# Antibody Fv variants against a DUF5753 domain-containing protein

The target is a DUF5753 domain-containing protein from the Terrabacteria group, possibly a single domain of it: MASLSSLFVAGPGGVMTDEVGVVTGDLELCTELSDDGKLSAAVRYEGAEEWYAVTGGSCVLADPRDHEQVHSLLLGILHRPDG

The starting binder is an antibody Fv: VH: EVQLVESGGGLVQPGGSLRLSCAASGFDFSYSTMNWVRQAPGKGLEWVGEINIKELDYTTHYAESVKGRFTISRDDSKNSLYLQMNSLKTEDTAVYYCARIAVGIPAGSSDDDYRAPWGQGTTVTVSS VL: DIVMTQTPLSLSVTPGQPASISCKSSQSLEGVFGNNALNWVLQKPGQSPQRLIYEASNRASGVPDRFSGSGSGTDFTLKISRVEAEDVGVYYCMQRKKGLTFGQGTKLEIK

Predicted complex (target, then binder):
Amino acid sequence: MASLSSLFVAGPGGVMTDEVGVVTGDLELCTELSDDGKLSAAVRYEGAEEWYAVTGGSCVLADPRDHEQVHSLLLGILHRPDG
Amino acid sequence: EVQLVESGGGLVQPGGSLRLSCAASGFDFSYSTMNWVRQAPGKGLEWVGEINIKELDYTTHYAESVKGRFTISRDDSKNSLYLQMNSLKTEDTAVYYCARIAVGIPAGSSDDDYRAPWGQGTTVTVSS
Amino acid sequence: DIVMTQTPLSLSVTPGQPASISCKSSQSLEGVFGNNALNWVLQKPGQSPQRLIYEASNRASGVPDRFSGSGSGTDFTLKISRVEAEDVGVYYCMQRKKGLTFGQGTKLEIK
């Protein structure tokens, strides 16, 4: 498995998660690519122990080299500007 | 070095109240979801409830058997977890444990090796 | 709520022989990152529970390699390849995907 993680700030619209619903504020995005090509995205509050699955945040990658690009794209979408 | 120490147990009559405490050390308590688990004499382990971190507004969830009667709270400045038990019943007789249990971890993590401390528990006896 | 069902509820094993305990969940335990949110704990007589296996198949630190966990989704197994006298106690599976619930426990005794 491979993982990438990045800090970001989610605005009031936040990130929908499976376990706790919407989370906002100072977050960390982690994406993991399994050996069979499945990419999974999760977020946590910066420094917290628990990660929450991003709702709808998984897919299968045909090429593992795309992992970094998908991570960067998700980060760009999730990092909301000040309103 | 991770420790969880429960206290406040005792003998109480049905309908009474009791407050349990759990003192935590050796980890960043304010970033951990905390749980209460109990074990009635001669029975298995039963989850009582959980309390989330400050960023999730300290939201709580409870087992149906205790909902409306038990309240979990925490004081992060004192690294302490609490269980307020009201309207106690004889079936609430048990050893009560606090527990730190997390799900979902980054790849290559060894956190679970260090994060399964169980304290010695505190005994609550509800008897007339 | 996710219901956890263990079988058998009791085992009596001759020292040196293997033991196997089954745990089934009412819903898939595949959680964040595709890991299975299933732990095994042991409660030795007179002691608090201690963790044996986390995320279905990973041994906790200090747990002998004769203990192994396997399974995914809804079906999980704990195996002890050669039971020793110190292995007596009650074994619980527990899930942490949604809340925290335990199986009924399996009492392991030495014949």

Residues are numbered sequentially along each chain. All structures and binding outcomes here are computed, and none rests on an experimental measurement.

The site centers on the target's Tyr45 and the loop that follows it, where acidic Glu49 and Glu50 precede aromatic Trp51 and Tyr52. In the starting complex, heavy-chain Arg100 and Arg115 form salt bridges with target Glu49, and light-chain Arg96 pairs with target Glu50. CDR-H1 lies against the same loop, and CDR-H2 covers target Tyr45. CDR-H3 and CDR-L1 meet over target Trp51 and a strand surface bearing Cys30, Glu32 and Ala42. Each variant is compared with the parent sequence, meaning the best design up to that point.

1. Heavy-chain Y31G leaves predicted binding about the same, and the parent sequence stays. Tyr31, in CDR-H1, rests against target Gly47 and Ala48 and shares a backbone hydrogen bond with Glu49, whereas glycine holds no steady contact. The pose shifts: heavy-chain Ile53, Pro106 and Ala107 lose contacts, while heavy-chain residues 103 to 105 gain backbone hydrogen bonds to target Glu50 and Trp51. The gains may offset the losses.

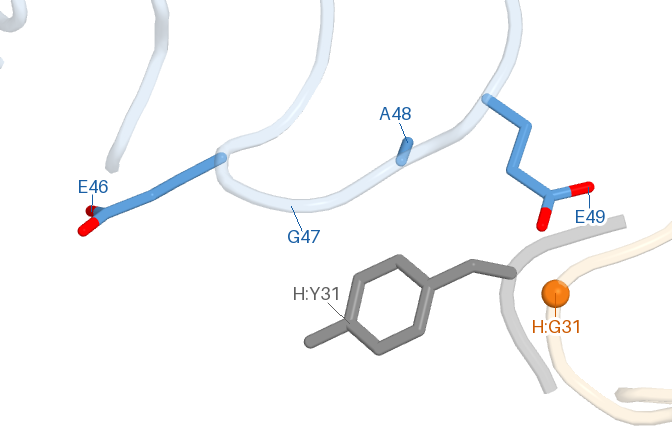
Heavy-chain Y31G is shown with the old side chain in gray, the new residue in orange, and target Glu46, Gly47, Ala48 and Glu49 in blue. Here and below, any dashes link polar atoms that lie close in one sampled model; a bond that most other predictions lack is treated as absent in the text.

2. Heavy-chain G104N is computed to be neutral and is not kept. The CDR-H3 glycine only grazes target Trp51. Asparagine lies against that residue and hydrogen bonds to its backbone and to target Glu19. Meanwhile, light-chain Val32 trades its packing against target Trp51 and Tyr52 for a backbone hydrogen bond to Ser40. New polar contacts must repay the cost of displacing water, so they may do no more than replace the lost packing.

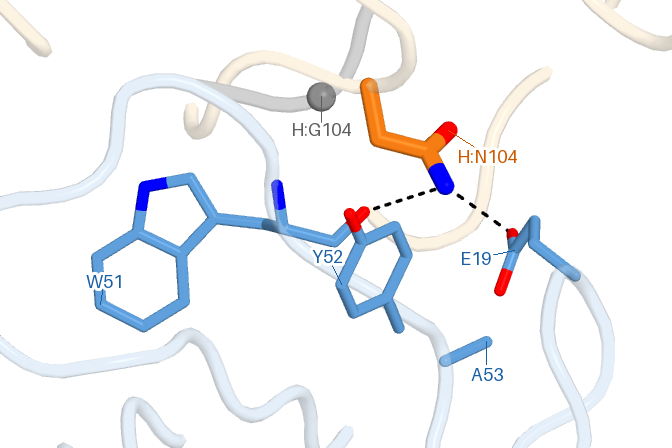
Heavy-chain G104N appears with target Glu19, Trp51, Tyr52 and Ala53.

3. Light-chain V32Y is predicted to weaken binding greatly and is discarded. In the parent sequence, this CDR-L1 valine fits against target Trp51, Tyr52 and Ala53. The variant cannot be placed reliably on the target, so its contacts are unknown. One plausible reading is that a space suited to a compact branched side chain cannot take a phenol ring.

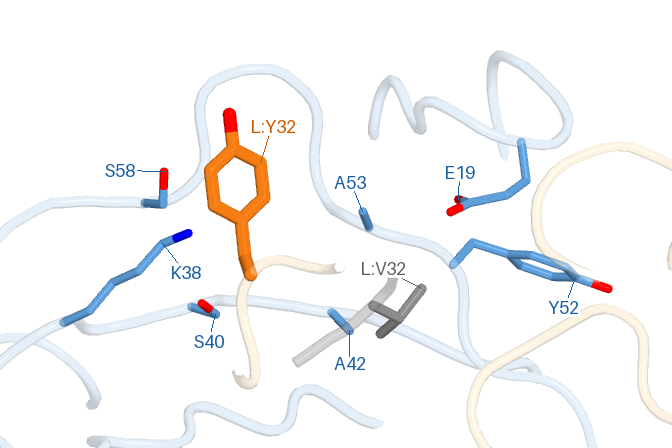
Light-chain V32Y is overlaid on the parent pose, with target Glu19, Lys38, Ser40, Ala42, Tyr52, Ala53 and Ser58.

4. For heavy-chain P106S, the predicted effect is strongly negative, and proline stays. Pro106 in CDR-H3 sits against target Trp51, while the serine variant has no dependable binding geometry. Proline offers aromatic rings a nonpolar surface and also restricts its own backbone. Serine does neither, so the loss could reflect poorer packing, a looser loop or both.

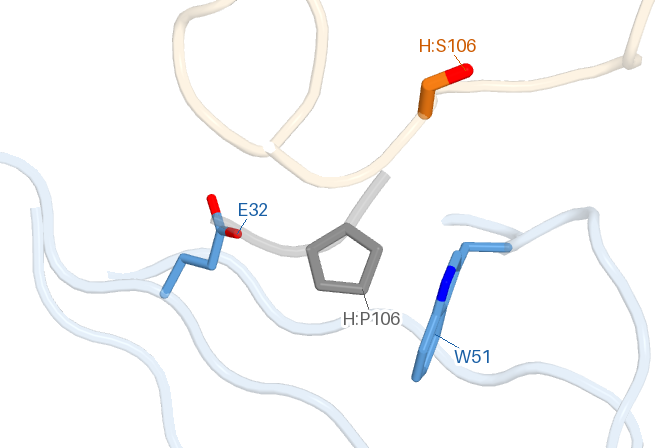
Heavy-chain P106S is drawn beside target Glu32 and Trp51.

5. Heavy-chain E55Y makes no appreciable difference to predicted binding and is set aside. The CDR-H2 glutamate lies against target Tyr45. Tyrosine keeps that contact and adds a backbone hydrogen bond to the same residue. Elsewhere, the backbone hydrogen bonds from heavy-chain Tyr31 to target Glu49 and from heavy-chain Ala107 to target Glu32 disappear, perhaps canceling any local benefit.

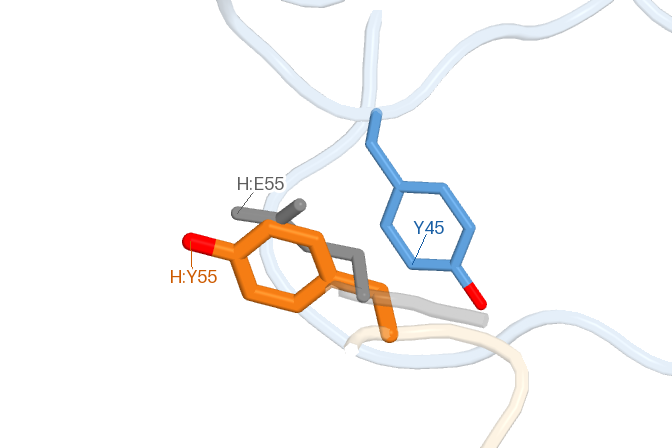
Heavy-chain E55Y is shown next to target Tyr45.

6. Heavy-chain E55Q, V103G and G104I together are predicted to strengthen binding, and this variant becomes the parent sequence. Gln55 meets target Tyr45 as glutamate did. In CDR-H3, position 103 exchanges a marginal contact with target Trp51 for one with Glu50, and Ile104 brushes target Glu19 as well as Trp51. Light-chain Val32 loses its packing against target Trp51 and Tyr52. These contacts do not explain the gain. Removing a negative charge near an acidic site may help, but no single mutation can be credited.

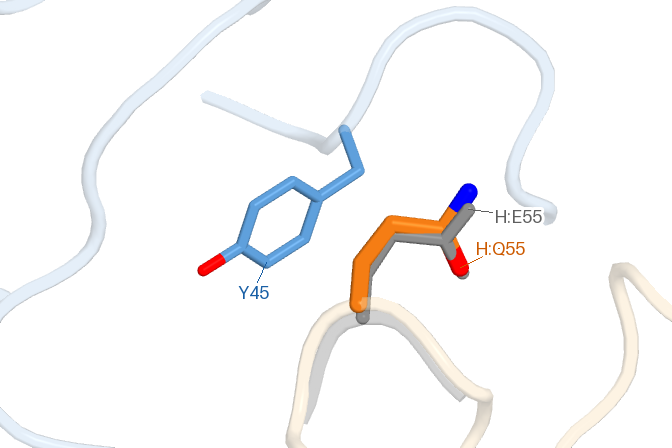
Heavy-chain E55Q is shown next to target Tyr45.

7. Heavy-chain S32Y, I104Y and P106V are computed to be highly unfavorable in combination, and none is kept. In the parent sequence, Ser32 hydrogen bonds to target Glu49, Ile104 skims Glu19 and Trp51, and Pro106 rests on Cys30 and Trp51. No trustworthy pose emerges for the variant. Loss of the proline is a reasonable suspect, given variant 4, although either new tyrosine could also crowd the interface.

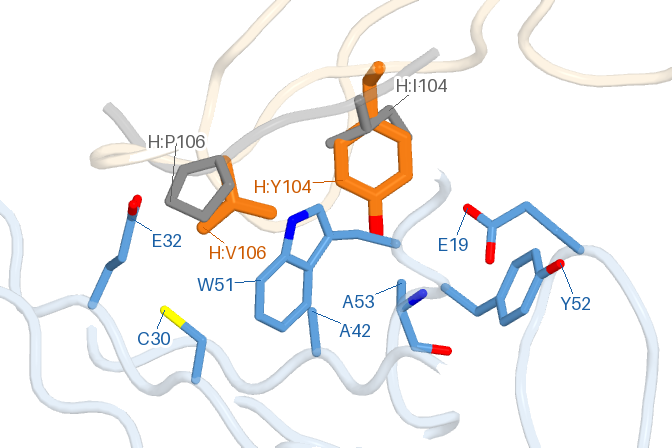
Heavy-chain P106V and I104Y appear with target Glu19, Cys30, Glu32, Ala42, Trp51, Tyr52 and Ala53.

8. Heavy-chain S32A has a positive predicted effect and is carried forward. The CDR-H1 serine hydrogen bonds to target Glu49, which alanine scarcely reaches, and neighboring heavy-chain Thr33 now settles against target Glu50. Giving up a hydrogen bond need not be costly: the hydroxyl may earn too little to pay for its desolvation, and its removal may let the loop sit more comfortably.

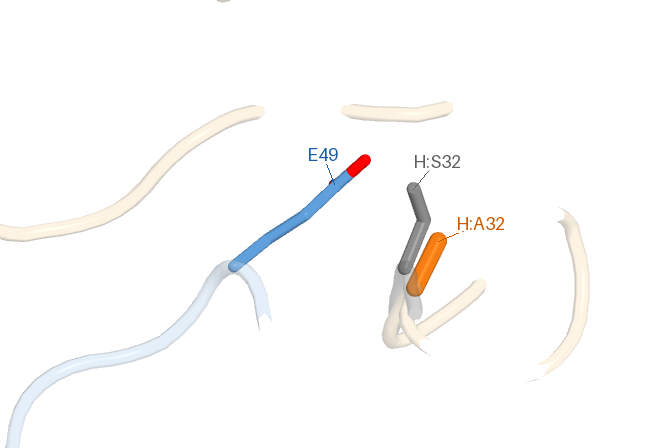
Heavy-chain S32A is drawn with target Glu49.

9. Heavy-chain Q55F is predicted to weaken binding, so glutamine remains. Both side chains lie against target Tyr45, and the contacts offer no explanation for the difference. Together with the neutral result for tyrosine in variant 5, this suggests that an aromatic ring here earns nothing simply by facing another ring.

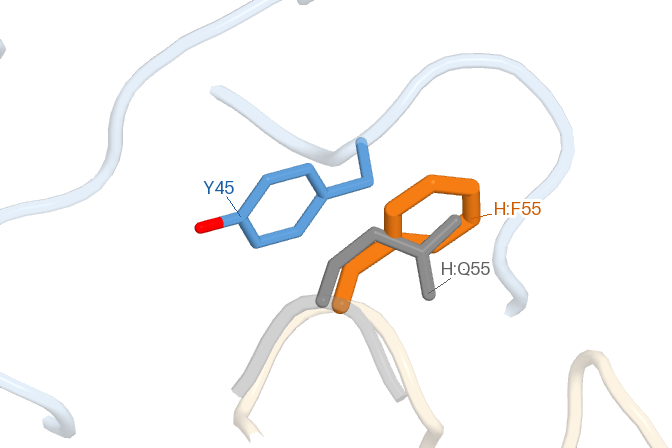
Heavy-chain Q55F is shown next to target Tyr45.

10. Light-chain N35R is computed to be favorable and joins the parent sequence. Asn35 in CDR-L1 has no lasting contact with the target, whereas the longer, positively charged arginine forms a salt bridge with target Glu32. Heavy-chain Ala107 gains packing against target Met1, and light-chain Val32 returns to target Trp51 and Tyr52, giving up a backbone hydrogen bond to Ser40. Heavy-chain Thr33 loses its packing against target Glu50. The new charge pair is the likeliest source of the gain, possibly helped by the adjustments around it.

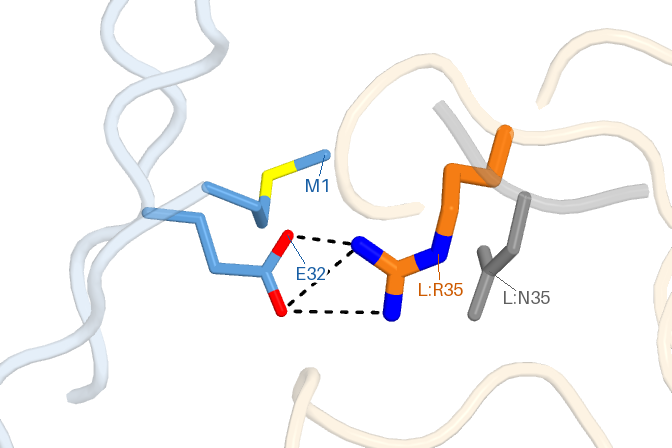
Light-chain N35R appears with target Met1 and Glu32.

11. With heavy-chain A107S, predicted binding is essentially unchanged, and alanine is retained. Either residue at this CDR-H3 position touches target Met1 and makes a backbone hydrogen bond to target Glu32. A main-chain bond requires no particular side chain, and the added hydroxyl appears to find no partner of its own.

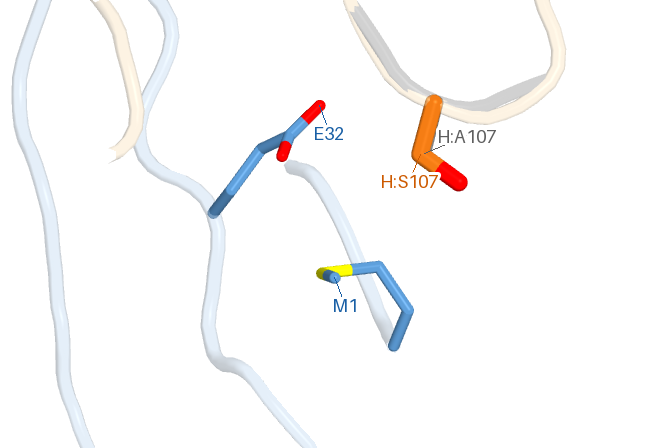
Heavy-chain A107S is drawn beside target Met1 and Glu32.

12. Heavy-chain Y31A has a neutral predicted effect and is not adopted. Alanine preserves the contact with target Ala48 and the backbone hydrogen bond with Glu49, but no longer covers Gly47. Heavy-chain Leu56 also loses contact with target Tyr52. Since glycine is tolerated here too, the tyrosine ring seems to contribute little despite its place in the interface.

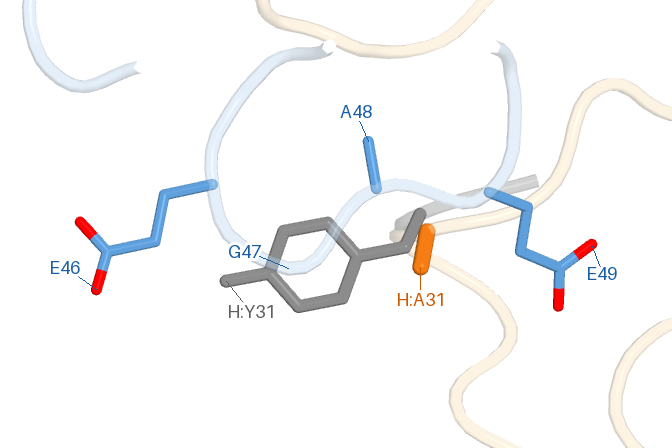
Heavy-chain Y31A is shown with target Glu46, Gly47, Ala48 and Glu49.

13. For heavy-chain Y31L, R100Y and A107N, the combined predicted effect is negative, and the parent sequence stands. Leu31 reproduces the tyrosine's contacts, and Asn107 adds packing against target Glu32 and a backbone hydrogen bond to Ser3. In CDR-H3, Tyr100 replaces the arginine's salt bridge to target Glu49 with a hydrogen bond and packing. Heavy-chain Leu56 slips off target Tyr52. The lost charge pair is a plausible cause, though the arginine mutation is not tested alone.

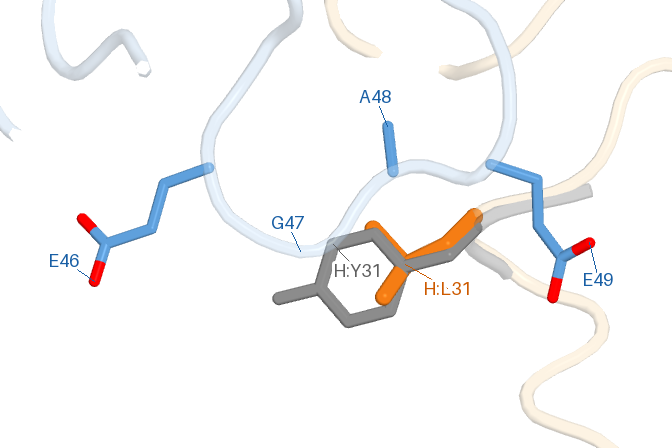
Heavy-chain Y31L appears with target Glu46, Gly47, Ala48 and Glu49.

14. Heavy-chain Y31F with light-chain F33H and R96F is predicted to weaken binding sharply, and the set is dropped. Phe31 behaves like the tyrosine. His33 keeps the phenylalanine's contacts with target Cys30, Glu32, Ser40 and Ala42, extends to Thr31 and Ala41, and hydrogen bonds to Ser40. In CDR-L3, Phe96 loses the salt bridge to target Glu50 and finds no stable replacement. Heavy-chain Thr33 gains a hydrogen bond to that glutamate, and heavy-chain Ala107 gains packing against target Glu32. The added contacts may be outweighed by the missing charge pair, by burial of a more polar ring at light-chain position 33, or by both.

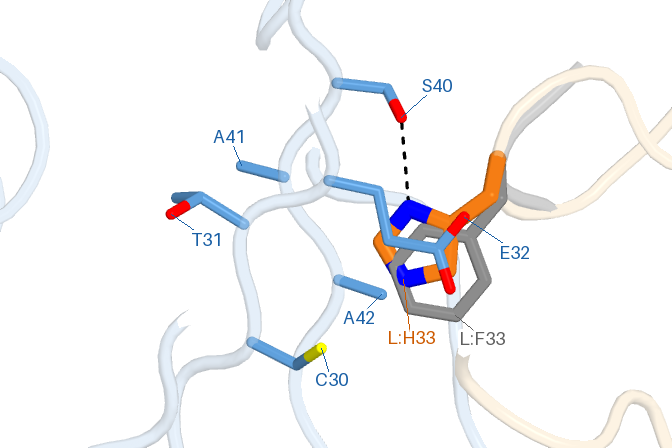
Light-chain F33H is drawn with target Cys30, Thr31, Glu32, Ser40, Ala41 and Ala42.

15. Heavy-chain Q55L and P106F with light-chain V32M are computed to be strongly unfavorable and are not carried forward. Leu55 still meets target Tyr45, Met32 still meets Trp51 and Tyr52, and Phe106 adds Glu32 to the proline's partners, Cys30 and Trp51. However, heavy-chain Ile53 leaves target Tyr45, and heavy-chain Ala107 loses both its contact with target Met1 and its backbone hydrogen bond to Glu32. Replacing the adjacent proline may distort CDR-H3, but the other mutations could share responsibility.

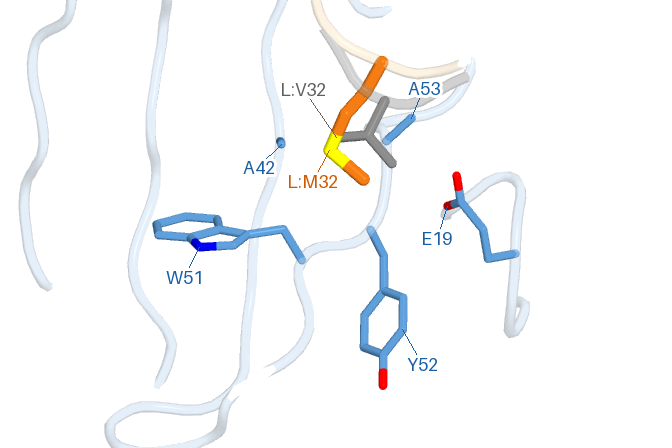
Light-chain V32M is shown with target Glu19, Ala42, Trp51, Tyr52 and Ala53.

16. Light-chain G34D is predicted neither to strengthen nor to weaken binding appreciably, and glycine stays. This CDR-L1 glycine makes only glancing contact with target Ser40, while aspartate lies against target Lys38 and forms a salt bridge with it. A charge pair at the edge of a site competes with water, which may be why this one brings no evident benefit.

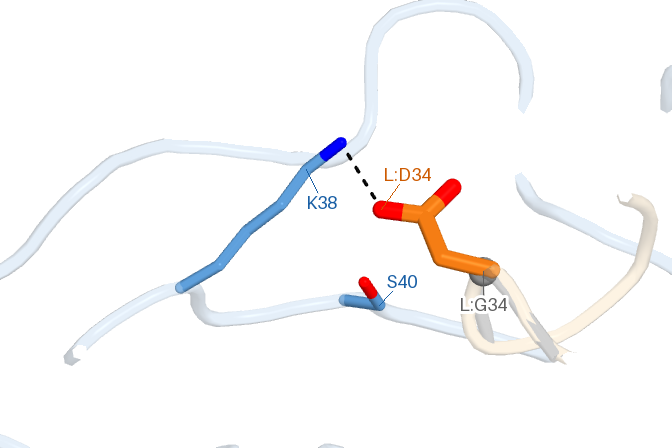
Light-chain G34D appears beside target Lys38 and Ser40.

17. Heavy-chain I105G is computed to be about even with the parent sequence and is not taken up. The CDR-H3 isoleucine makes faint contact with target Glu32 and Trp51, and glycine retains only a light touch on Trp51. The side chain apparently does little at the interface, so little is lost with it.

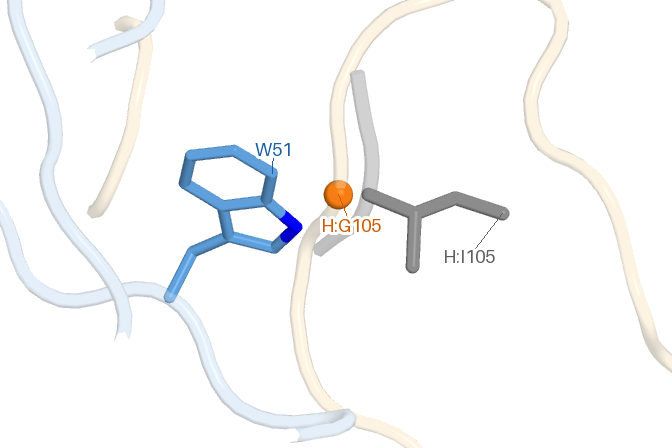
Heavy-chain I105G is drawn with target Trp51.

The best design overall is variant 10, which carries heavy-chain S32A, E55Q, V103G and G104I and light-chain N35R. Its predicted binding is far better than that of the starting Fv, and its interface is modelled with confidence.

Its sequence is: VH: EVQLVESGGGLVQPGGSLRLSCAASGFDFSYATMNWVRQAPGKGLEWVGEINIKQLDYTTHYAESVKGRFTISRDDSKNSLYLQMNSLKTEDTAVYYCARIAGIIPAGSSDDDYRAPWGQGTTVTVSS VL: DIVMTQTPLSLSVTPGQPASISCKSSQSLEGVFGRNALNWVLQKPGQSPQRLIYEASNRASGVPDRFSGSGSGTDFTLKISRVEAEDVGVYYCMQRKKGLTFGQGTKLEIK

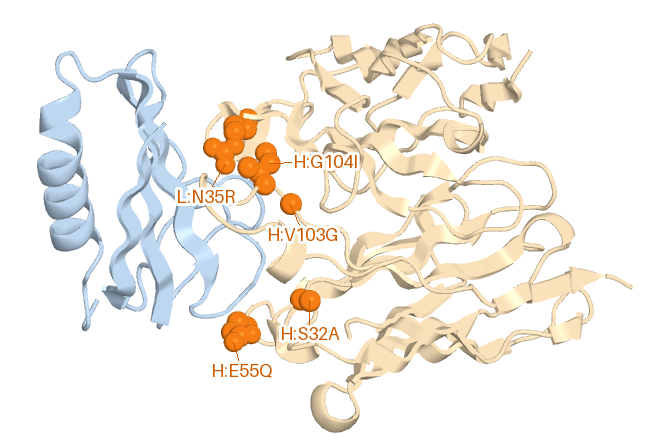
The whole final complex is shown with the target in pale blue, the binder in pale orange, and the side chains that differ from the start as orange spheres.

Against this target, the predictions favor positive side chains that reach the site's glutamates: heavy-chain Arg100 for target Glu49, light-chain Arg96 for Glu50, and light-chain Arg35 for Glu32. The evidence is most direct for Arg35, because the others are replaced only alongside further mutations.

They also favor compact nonpolar residues around target Trp51, namely heavy-chain Pro106 and light-chain Val32. In the preferred design, light-chain Phe33 covers the neighboring strand surface, and heavy-chain Ile53, Gln55 and Leu56 gather around target Tyr45. Glutamine is preferred to phenylalanine at heavy-chain position 55, and alanine to serine at heavy-chain position 32. Heavy-chain positions 31 and 105 tolerate much smaller residues, and 107 accepts serine as readily as alanine.

The predictions argue against replacing heavy-chain Pro106, placing tyrosine at light-chain position 32 and, more tentatively, exchanging the salt-bridging arginines for aromatic residues. An extra hydrogen bond or a peripheral salt bridge does not by itself ensure stronger predicted binding.